Client: How does a nanobody grip a patch made mostly of loops, where acidic and amide side chains surround a few hydrophobic ones? My target is Leucine-rich repeat-containing protein 57.

Target sequence: MGNSALKAHLETSQKTGVFQLTGKGLAEFPEELQTLSSLRTVDLSNNKIEVLPSFIGVFSVLKSLTLNCNKLACIPDEIGKLKKLETLHLNGNQLKHLPATLGQLSALRTLGLSGNRFKEFPGHLGTLRHLDLLDISKNHIQVIPDHVQELQTIELNLNQNQISSVSPDVARCPRLKVLRLEENCLELSSLPLAILSDSQVSLLAVEGNLFEIKKLRELDGYDKYMERFTATKKKFA

Starting nanobody: QVQLVESGGGLVQAGGSLRLSCAASGFTLSTAISAWYRQAPGKEREWVAAIMKGKTEGKYADSVKGRFTISRDNAKNTVYLQMNSLKPEDTAVYYCYVVKGESYWGQGTQVTVSA

Predicted complex (target, then binder):
């Protein structure tokens, strides 16, 4: 990427509030962006960025940050300064952990972590009161842990992990309607019956696990689950 | 007719290796989930490893991680379990398990690991 092309993008971005530079093989987050604290949208997807710099915290009005398909191994604590951030897409990176300061992103509605290297369900997300969608698909998570009921999300996507154990606490998530667990390592006995009988979940996606899907109908609470599922389908017909 | 035929079991000293095979006929393994289970005498059958539809990476129970490798050869319609660094507690009958809408079990192959 030549300096003249970057300079032109910077000048346009000052006027629009949008910086988009995708698929250019960038090895570093452009340092020139740190003077553009008024940016509302940054998309640097499909580059080769390894480090998200600490100056990320200067973007106090940023609403959308997209860094999909880079080489990020960690996120700096300064991410927590982005109090207006509504969308954070970090799919296709090399992340294993999140900073605890991610829990300070009080406006966050969408968090994309698909295709990373998580082995444990990330902590510190229970404080994200407006988080509608959490996508942690295509990771290496083995357990939905105790205390997960603190999570406020409407949709939780854990497809294509290695989940073999599910805490019954997931049934007590206050807003959880869509739980995706397709293509995991679940046996039928791994599913807490409370998800079917005593939760708000109206779409439980469990195809591609270590049981015949038709056996789900034999579990206690399946009829209650089907009432919620059917009511939801009618609402969108 | 769906058939799953396991082979490769036997007697081995602790620290040794075995490779189990499960050859499938009657359907295509690449369109199914393939897994290995084992059952030691007096114990319940337990999951060991799985390989998902269309994937090349395996998933493993904690007790075998780093020692066992599941793989699938689509051309031979066969799933394998490479078992390294075997321990006496790995002694069991090993079963091939496949799921594609319905589930199928092999007849099992005995693995015995001597101290």
């Amino acid at each position: 990427m030549g300096n003249s092309a970057l300079k032109a993008h910077l000048e346009t971005s000052q006027k629009t509030g949008v910086f988009q530079l995708t698929g250019k093989g960038l090895a570093e987050f452009p340092e020139e962006l740190q003077t553009l604290s008024s940016l509302r949208t940054v998309d640097l997807s499909n580059n080769k960025i390894e480090v998200l710099p600490s100056f990320i915290g200067v973007f106090s009005v940023l609403k959308s940050l997209t860094l999909n398909c880079n080489k990020l191994a960690c996120i700096p604590d300064e991410i927590g300064k982005l109090k207006k951030l509504e969308t954070l897409h970090l799919n296709g990176n090399q992340l294993k952990h999140l900073p605890a300061t991610l829990g300070q992103l009080s406006a966050l509605r969408t968090l994309g972590l698909s295709g990373n290297r998580f082995k444990e369900f990330p902590g510190h997300l229970g404080t994200l009161r407006h988080l509608d969608l959490l996508d942690i698909s295509k990771n290496h998570i083995q357990v939905i842990p105790d205390h997960v009921q603190e999570l406020q999300t409407i949709e939780l996507n854990l497809n294509q992990n290695q989940i073999s154990s599910v805490s019954p606490d997931v049934a007590r998530c206050p807003r959880l309607k869509v739980l995706r667990l397709e293509e995991n390592c679940l046996e039928l006995s791994s599913l807490p019956l409370a998800i079917l009988s005593d939760s708000q979940v109206s779409l439980l996606a469990v195809e591609g696990n270590l049981f015949e899907i038709k056996k789900l109908r034999e579990l206690d609470g399946y009829d209650k689950y089907m009432e919620r599922f059917t009511a939801t389908k009618k609402k969108f017909a | 007719q769906v058939q799953l035929v396991e082979s490769g079991g036997g007697l081995v000293q602790a620290g040794g290796s075995l490779r189990l095979s499960c050859a499938a006929s009657g359907f295509t393994l690449s369109t199914a989930i393939s897994a290995w289970y084992r059952q030691a005498p007096g114990k319940e059958r337990e999951w060991v490893a799985a390989i998902m539809k269309g994937k090349t990476e395996g998933k493993y129970a904690d007790s075998v991680k780093g020692r066992f490798t599941i793989s699938r050869d689509n051309a031979k319609n066969t799933v394998y379990l490479q078992m390294n660094s075997l321990k006496p507690e790995d002694t069991a009958v090993y079963y091939c398990y496949v799921v594609k809408g319905e589930s199928y079990w092999g007849q099992g192959t005995q693995v015995t690991v001597s101290a």

Consultant: It has to cover the hydrophobic groups while leaving the polar ones either in water or with a partner. All structures and outcomes here are computed predictions, untested by experiment. Numbering runs sequentially along each chain, with no antibody scheme.

At the start, the binder's framework W47 rests against target C185 and L210, and its Y37 hydrogen-bonds to target E187. All three CDRs add contacts.

Client: The first trial makes M52Q, G58T, Y97F and E102R. What happens?

Consultant: Binder M52 lies against target N184 and Y97 against target L210, while E102 grazes target E212 and K214 and G58 has no steady partner. The set is predicted to be strongly deleterious, with no reliable bound arrangement. No single mutation can be blamed.

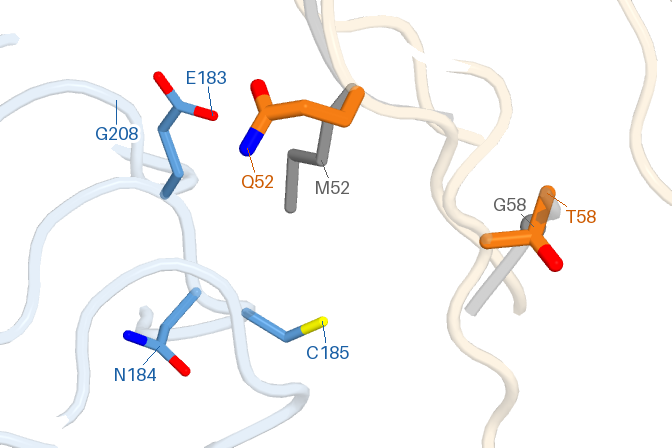
M52Q and G58T laid onto the earlier pose near target E183, N184, C185 and G208, with old side chains gray, new ones orange and target residues blue. In every panel, a dashed line is a polar contact in that particular model; the description keeps to bonds found in a majority of the models.

Client: What about G58Y, K59S, V99H and E102N?

Consultant: In CDR2, K59 hydrogen-bonds to the target backbone at N161 and E183 and touches Q162 and C185. Binder V99 skims target N209 and F211, while G58 and E102 make little contact. Predicted affinity decreases sharply, and the binder finds no clear placement. Serine probably cannot match lysine's reach, though the other mutations may matter too.

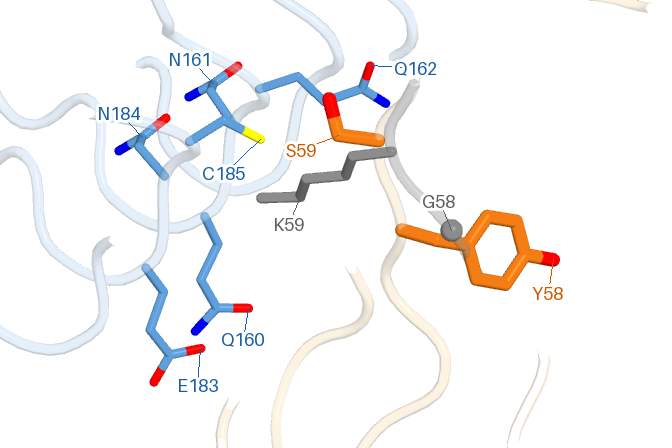
K59S and G58Y on the earlier pose, near target N161, Q162, E183 and C185.

Client: And A50L by itself?

Consultant: This CDR2 alanine only just reaches target L210. The variant scores far below the running best, still the starting design, and has no dependable pose. Leucine may not fit among the present neighbours.

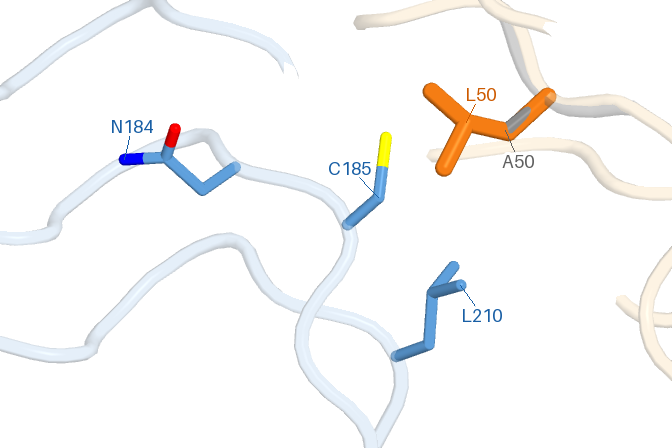
A50L on the earlier pose, beside target N184, C185 and L210.

Client: Next come I33N, K55Q, G101D and S103K.

Consultant: I33 in CDR1 sits on target G208 and N209, and S103 in CDR3 hydrogen-bonds to target E212 through both backbone and side chain. K55 brushes target Q160, and G101 target E212. Together the mutations are expected to reduce affinity greatly, and no convincing complex emerges. Losing the isoleucine's packing or the serine's hydroxyl could explain it.

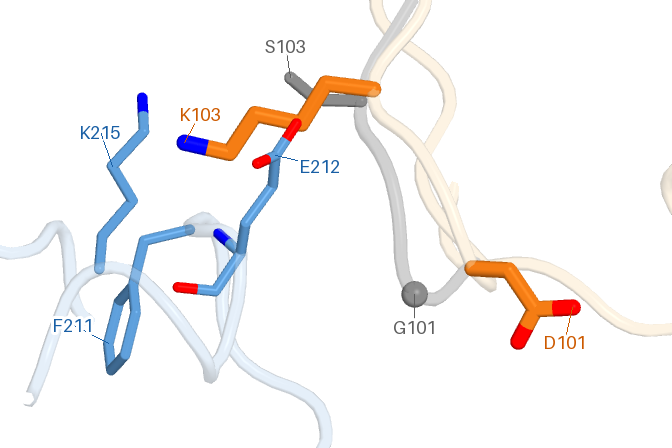
S103K and G101D on the earlier pose, with target F211, E212 and K215.

Client: What does G58Q do alone?

Consultant: G58, in CDR2, has no lasting contact with the target. The mutation is predicted to be strongly deleterious, leaving the pose uncertain. Contacts do not explain this; perhaps the loop needs a backbone shape that glycine adopts more easily.

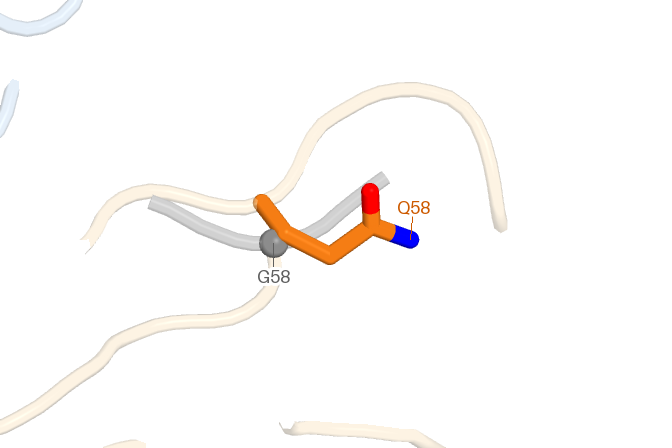
G58Q on the earlier pose, with no target residue close enough to draw.

Client: How about G58R, Y97W, G101M and S103I?

Consultant: Binder Y97 meets target L210 and S103 holds target E212, while the glycines offer little contact. This scores far below the running best, without a trustworthy pose. Replacing G58 may be enough, but isoleucine also lacks serine's hydroxyl, and tryptophan needs more room than tyrosine.

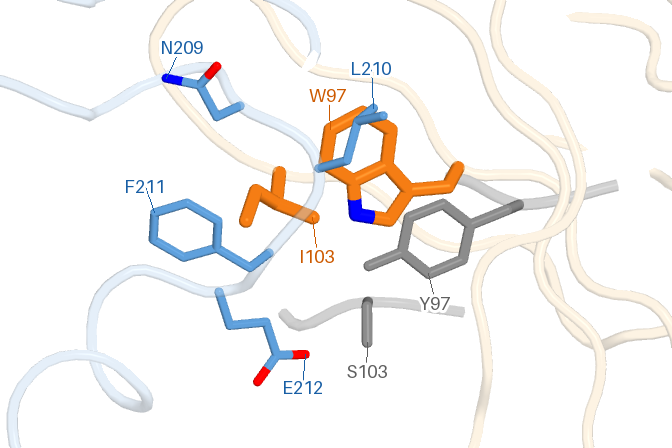
Y97W and S103I with target N209, L210, F211 and E212.

Client: And G101E by itself?

Consultant: G101, in CDR3, lightly touches target E212. Predicted affinity increases, so this becomes the running best. The glutamate only grazes target E212 and K214, but binder V99 now settles against target F211 and E212. The benefit may therefore be indirect, through how CDR3 sits.

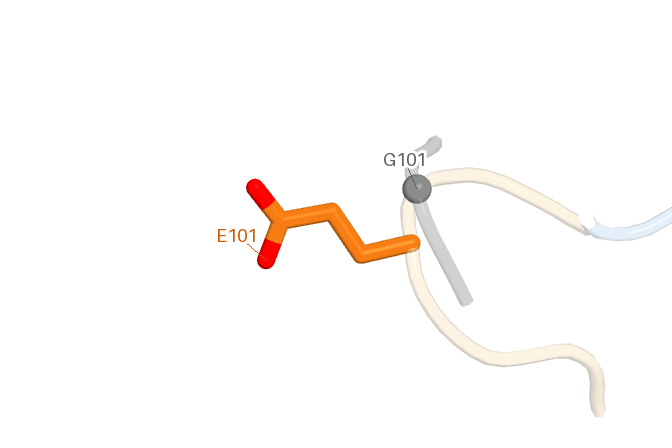
G101E, with no target residue close enough to draw.

Client: With E101 carried forward, what do K59Y, Y97I, E102K and S103E do?

Consultant: Binder K59 and S103 have their original hydrogen bonds, Y97 now bonds to the backbone of target L210, and E102 forms a salt bridge with target K214 while lying near target E212. Predicted affinity decreases steeply, with no settled pose. Plausibly, several polar pairings go at once, and E103 would face the target's like-charged E212.

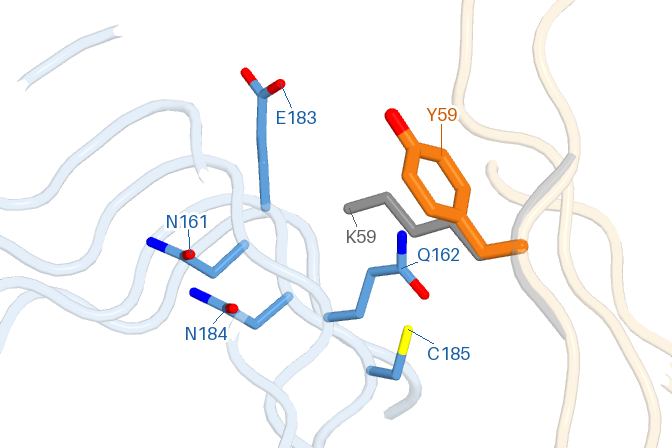
K59Y on the earlier pose, near target N161, Q162, E183 and C185.

Client: What about V99F alone?

Consultant: V99 is the CDR3 residue resting on target F211 and E212. The mutation is expected to reduce affinity greatly, and no reliable complex forms. A space that suits valine is probably too tight for a phenyl ring.

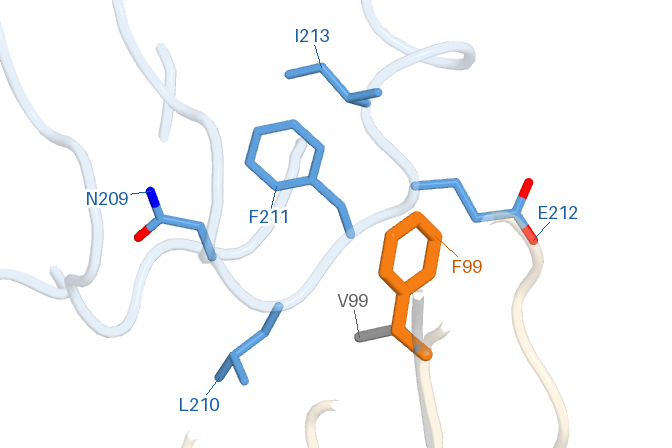
V99F on the earlier pose, beside target N209 through I213.

Client: Then Y97Q, V99A, E101Y and S103K?

Consultant: These CDR3 positions line the target's L210 to E212 stretch, with E101 only at its fringe. The variant scores far below the running best and cannot be placed with confidence. It likely gives up both hydrophobic packing and serine's side-chain hydrogen bond.

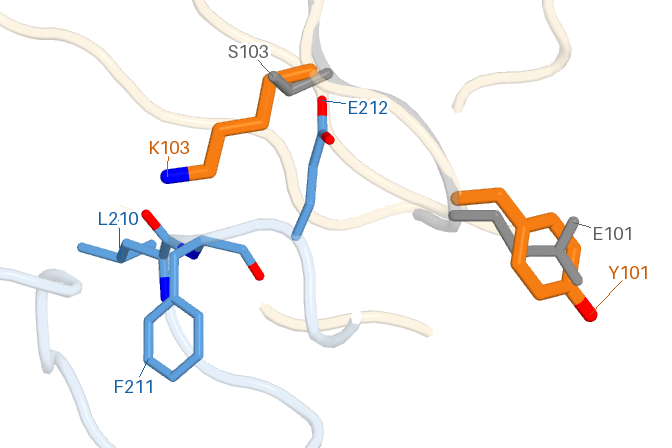
S103K and E101Y on the earlier pose, with target L210, F211 and E212.

Client: How do S34M, M52F, E102D and S103K fare?

Consultant: S34 in CDR1 has no steady target contact, and M52 now just skims target N184 and G208. E102 pairs with target K214, and S103 with target E212. The combination is predicted to be strongly deleterious, with no clear pose. S103K is a suspect, since an opposite charge need not replace close hydrogen bonds, but it is not isolated.

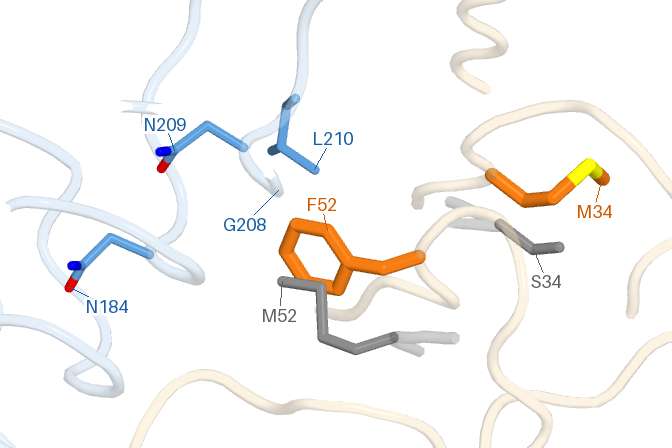
M52F and S34M with target N184, G208, N209 and L210.

Client: And I33L, A50L, M52F and E102N?

Consultant: Binder I33 lies on target G208 and N209, A50 and M52 make only glancing contacts, and E102 has its salt bridge to target K214. Predicted affinity increases greatly, and all four mutations join the running best.

L33 now presses on target N209 and L210, L50 on target C185 and L210, and F52 on target E183 and N184. N102 hydrogen-bonds to target K214, and W47 gains contact with target E187. Binder K59 and Y97 lose their hydrogen bonds to the target backbone.

Fuller packing seems to outweigh those losses, and asparagine may ease repulsion from target E212. No mutation earns the credit alone. A50L by itself scores far below the starting design, so its effect apparently depends on the surrounding residues.

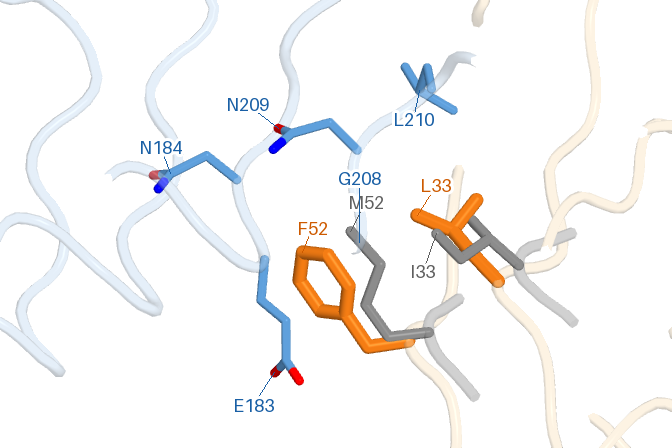
I33L and M52F with target E183, N184, G208, N209 and L210.

Client: On that background, what does Y97F do?

Consultant: Binder Y97 leans on target L210. The mutation is predicted to be about neutral, and the running best keeps tyrosine. Phenylalanine makes the same contact, suggesting that the hydroxyl adds little here.

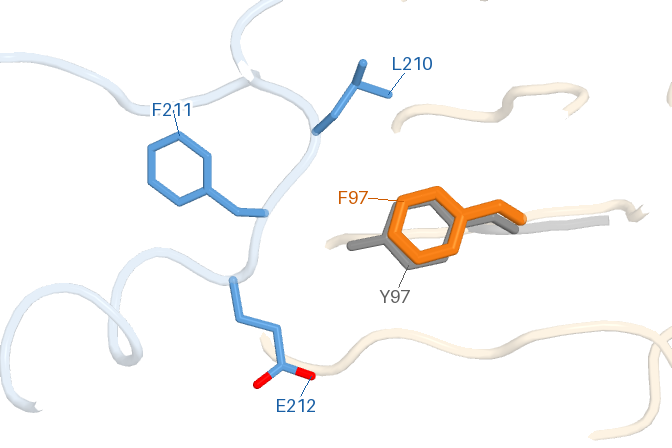
Y97F beside target L210, F211 and E212.

Client: What about F52H, Y97M, N102W and S103K?

Consultant: F52 covers target E183 and N184, and Y97 target L210, while N102 and S103 hydrogen-bond to target K214 and E212 respectively. This scores far below the running best. The pose shifts, none of the new residues keeps a steady contact, and W47 leaves target E187. Changing CDR2 and CDR3 together probably removes too many supports.

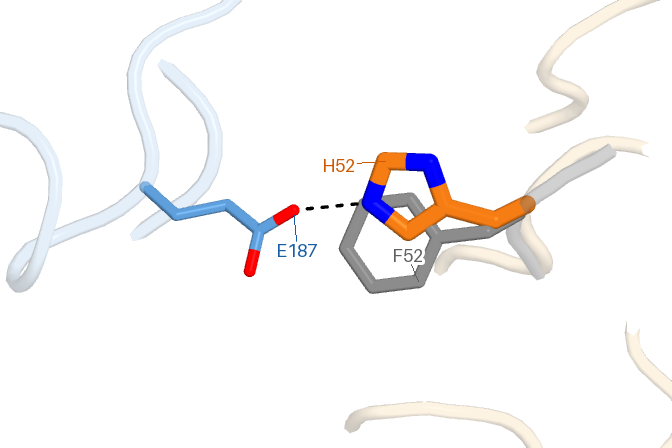
F52H with target E187, the old binder laid onto the new pose.

Client: And L33Y, A35I, F52W and N102V?

Consultant: In CDR1, L33 meets target N209 and L210, and A35 just reaches that leucine. F52 lies on target E183 and N184, and N102 bonds to target K214. The set is expected to reduce affinity severely, with no credible pose. Three larger side chains may overcrowd the interface, and valine's side chain cannot hydrogen-bond.

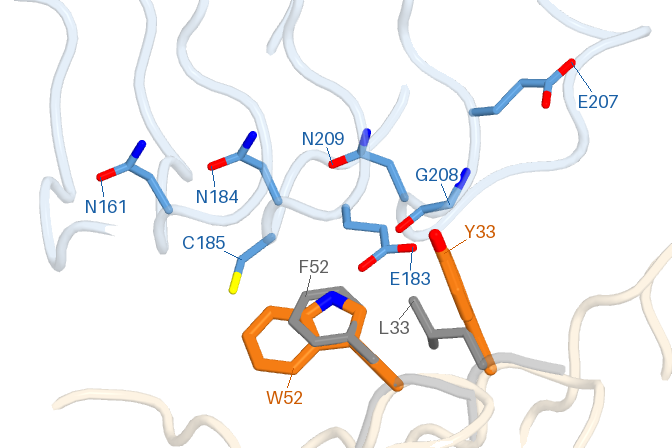
L33Y and F52W on the earlier pose, near target E183, N184, G208 and N209.

Client: Which design comes out best overall?

Consultant: The one carrying I33L, A50L, M52F, G101E and E102N. It scores far above the start, and its interface is predicted with confidence.

Final sequence: QVQLVESGGGLVQAGGSLRLSCAASGFTLSTALSAWYRQAPGKEREWVALIFKGKTEGKYADSVKGRFTISRDNAKNTVYLQMNSLKPEDTAVYYCYVVKENSYWGQGTQVTVSA

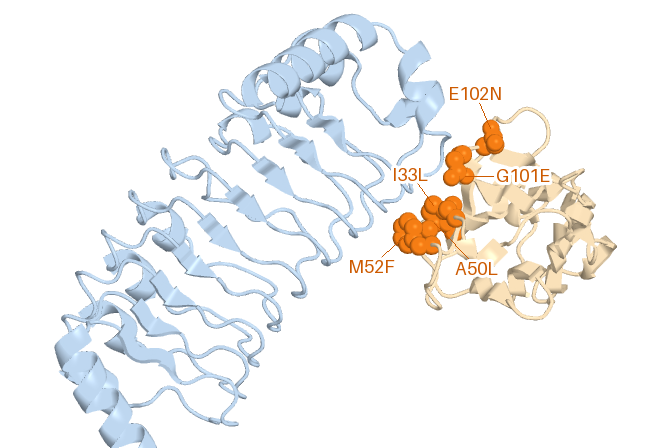
The whole final complex, with the target pale blue, the binder pale orange and side chains that differ from the start as orange spheres.

Client: So what does this target want from a binder?

Consultant: The predictions favor snug hydrophobic cover for target L210 and C185, supplied by binder L33, W47, L50 and either tyrosine or phenylalanine at 97. Binder F52 extends it over target E183 and N184, and K59 lies along target Q162 and C185.

Around that core, they favor polar partners for the target's charges: binder Y37 for target E187, K55 in a salt bridge with target E183, N102 for target K214, and small S103 for target E212. Glutamate at binder position 101 seems to help indirectly.

They argue against replacing binder G58, putting a bulky ring at 99, or enlarging 33, 35 and 52 together. Every variant lacking S103 also scores far lower, though always with other mutations present. Neighbouring packing positions are best judged as a group, because a side chain disfavored alone can belong to a favored combination.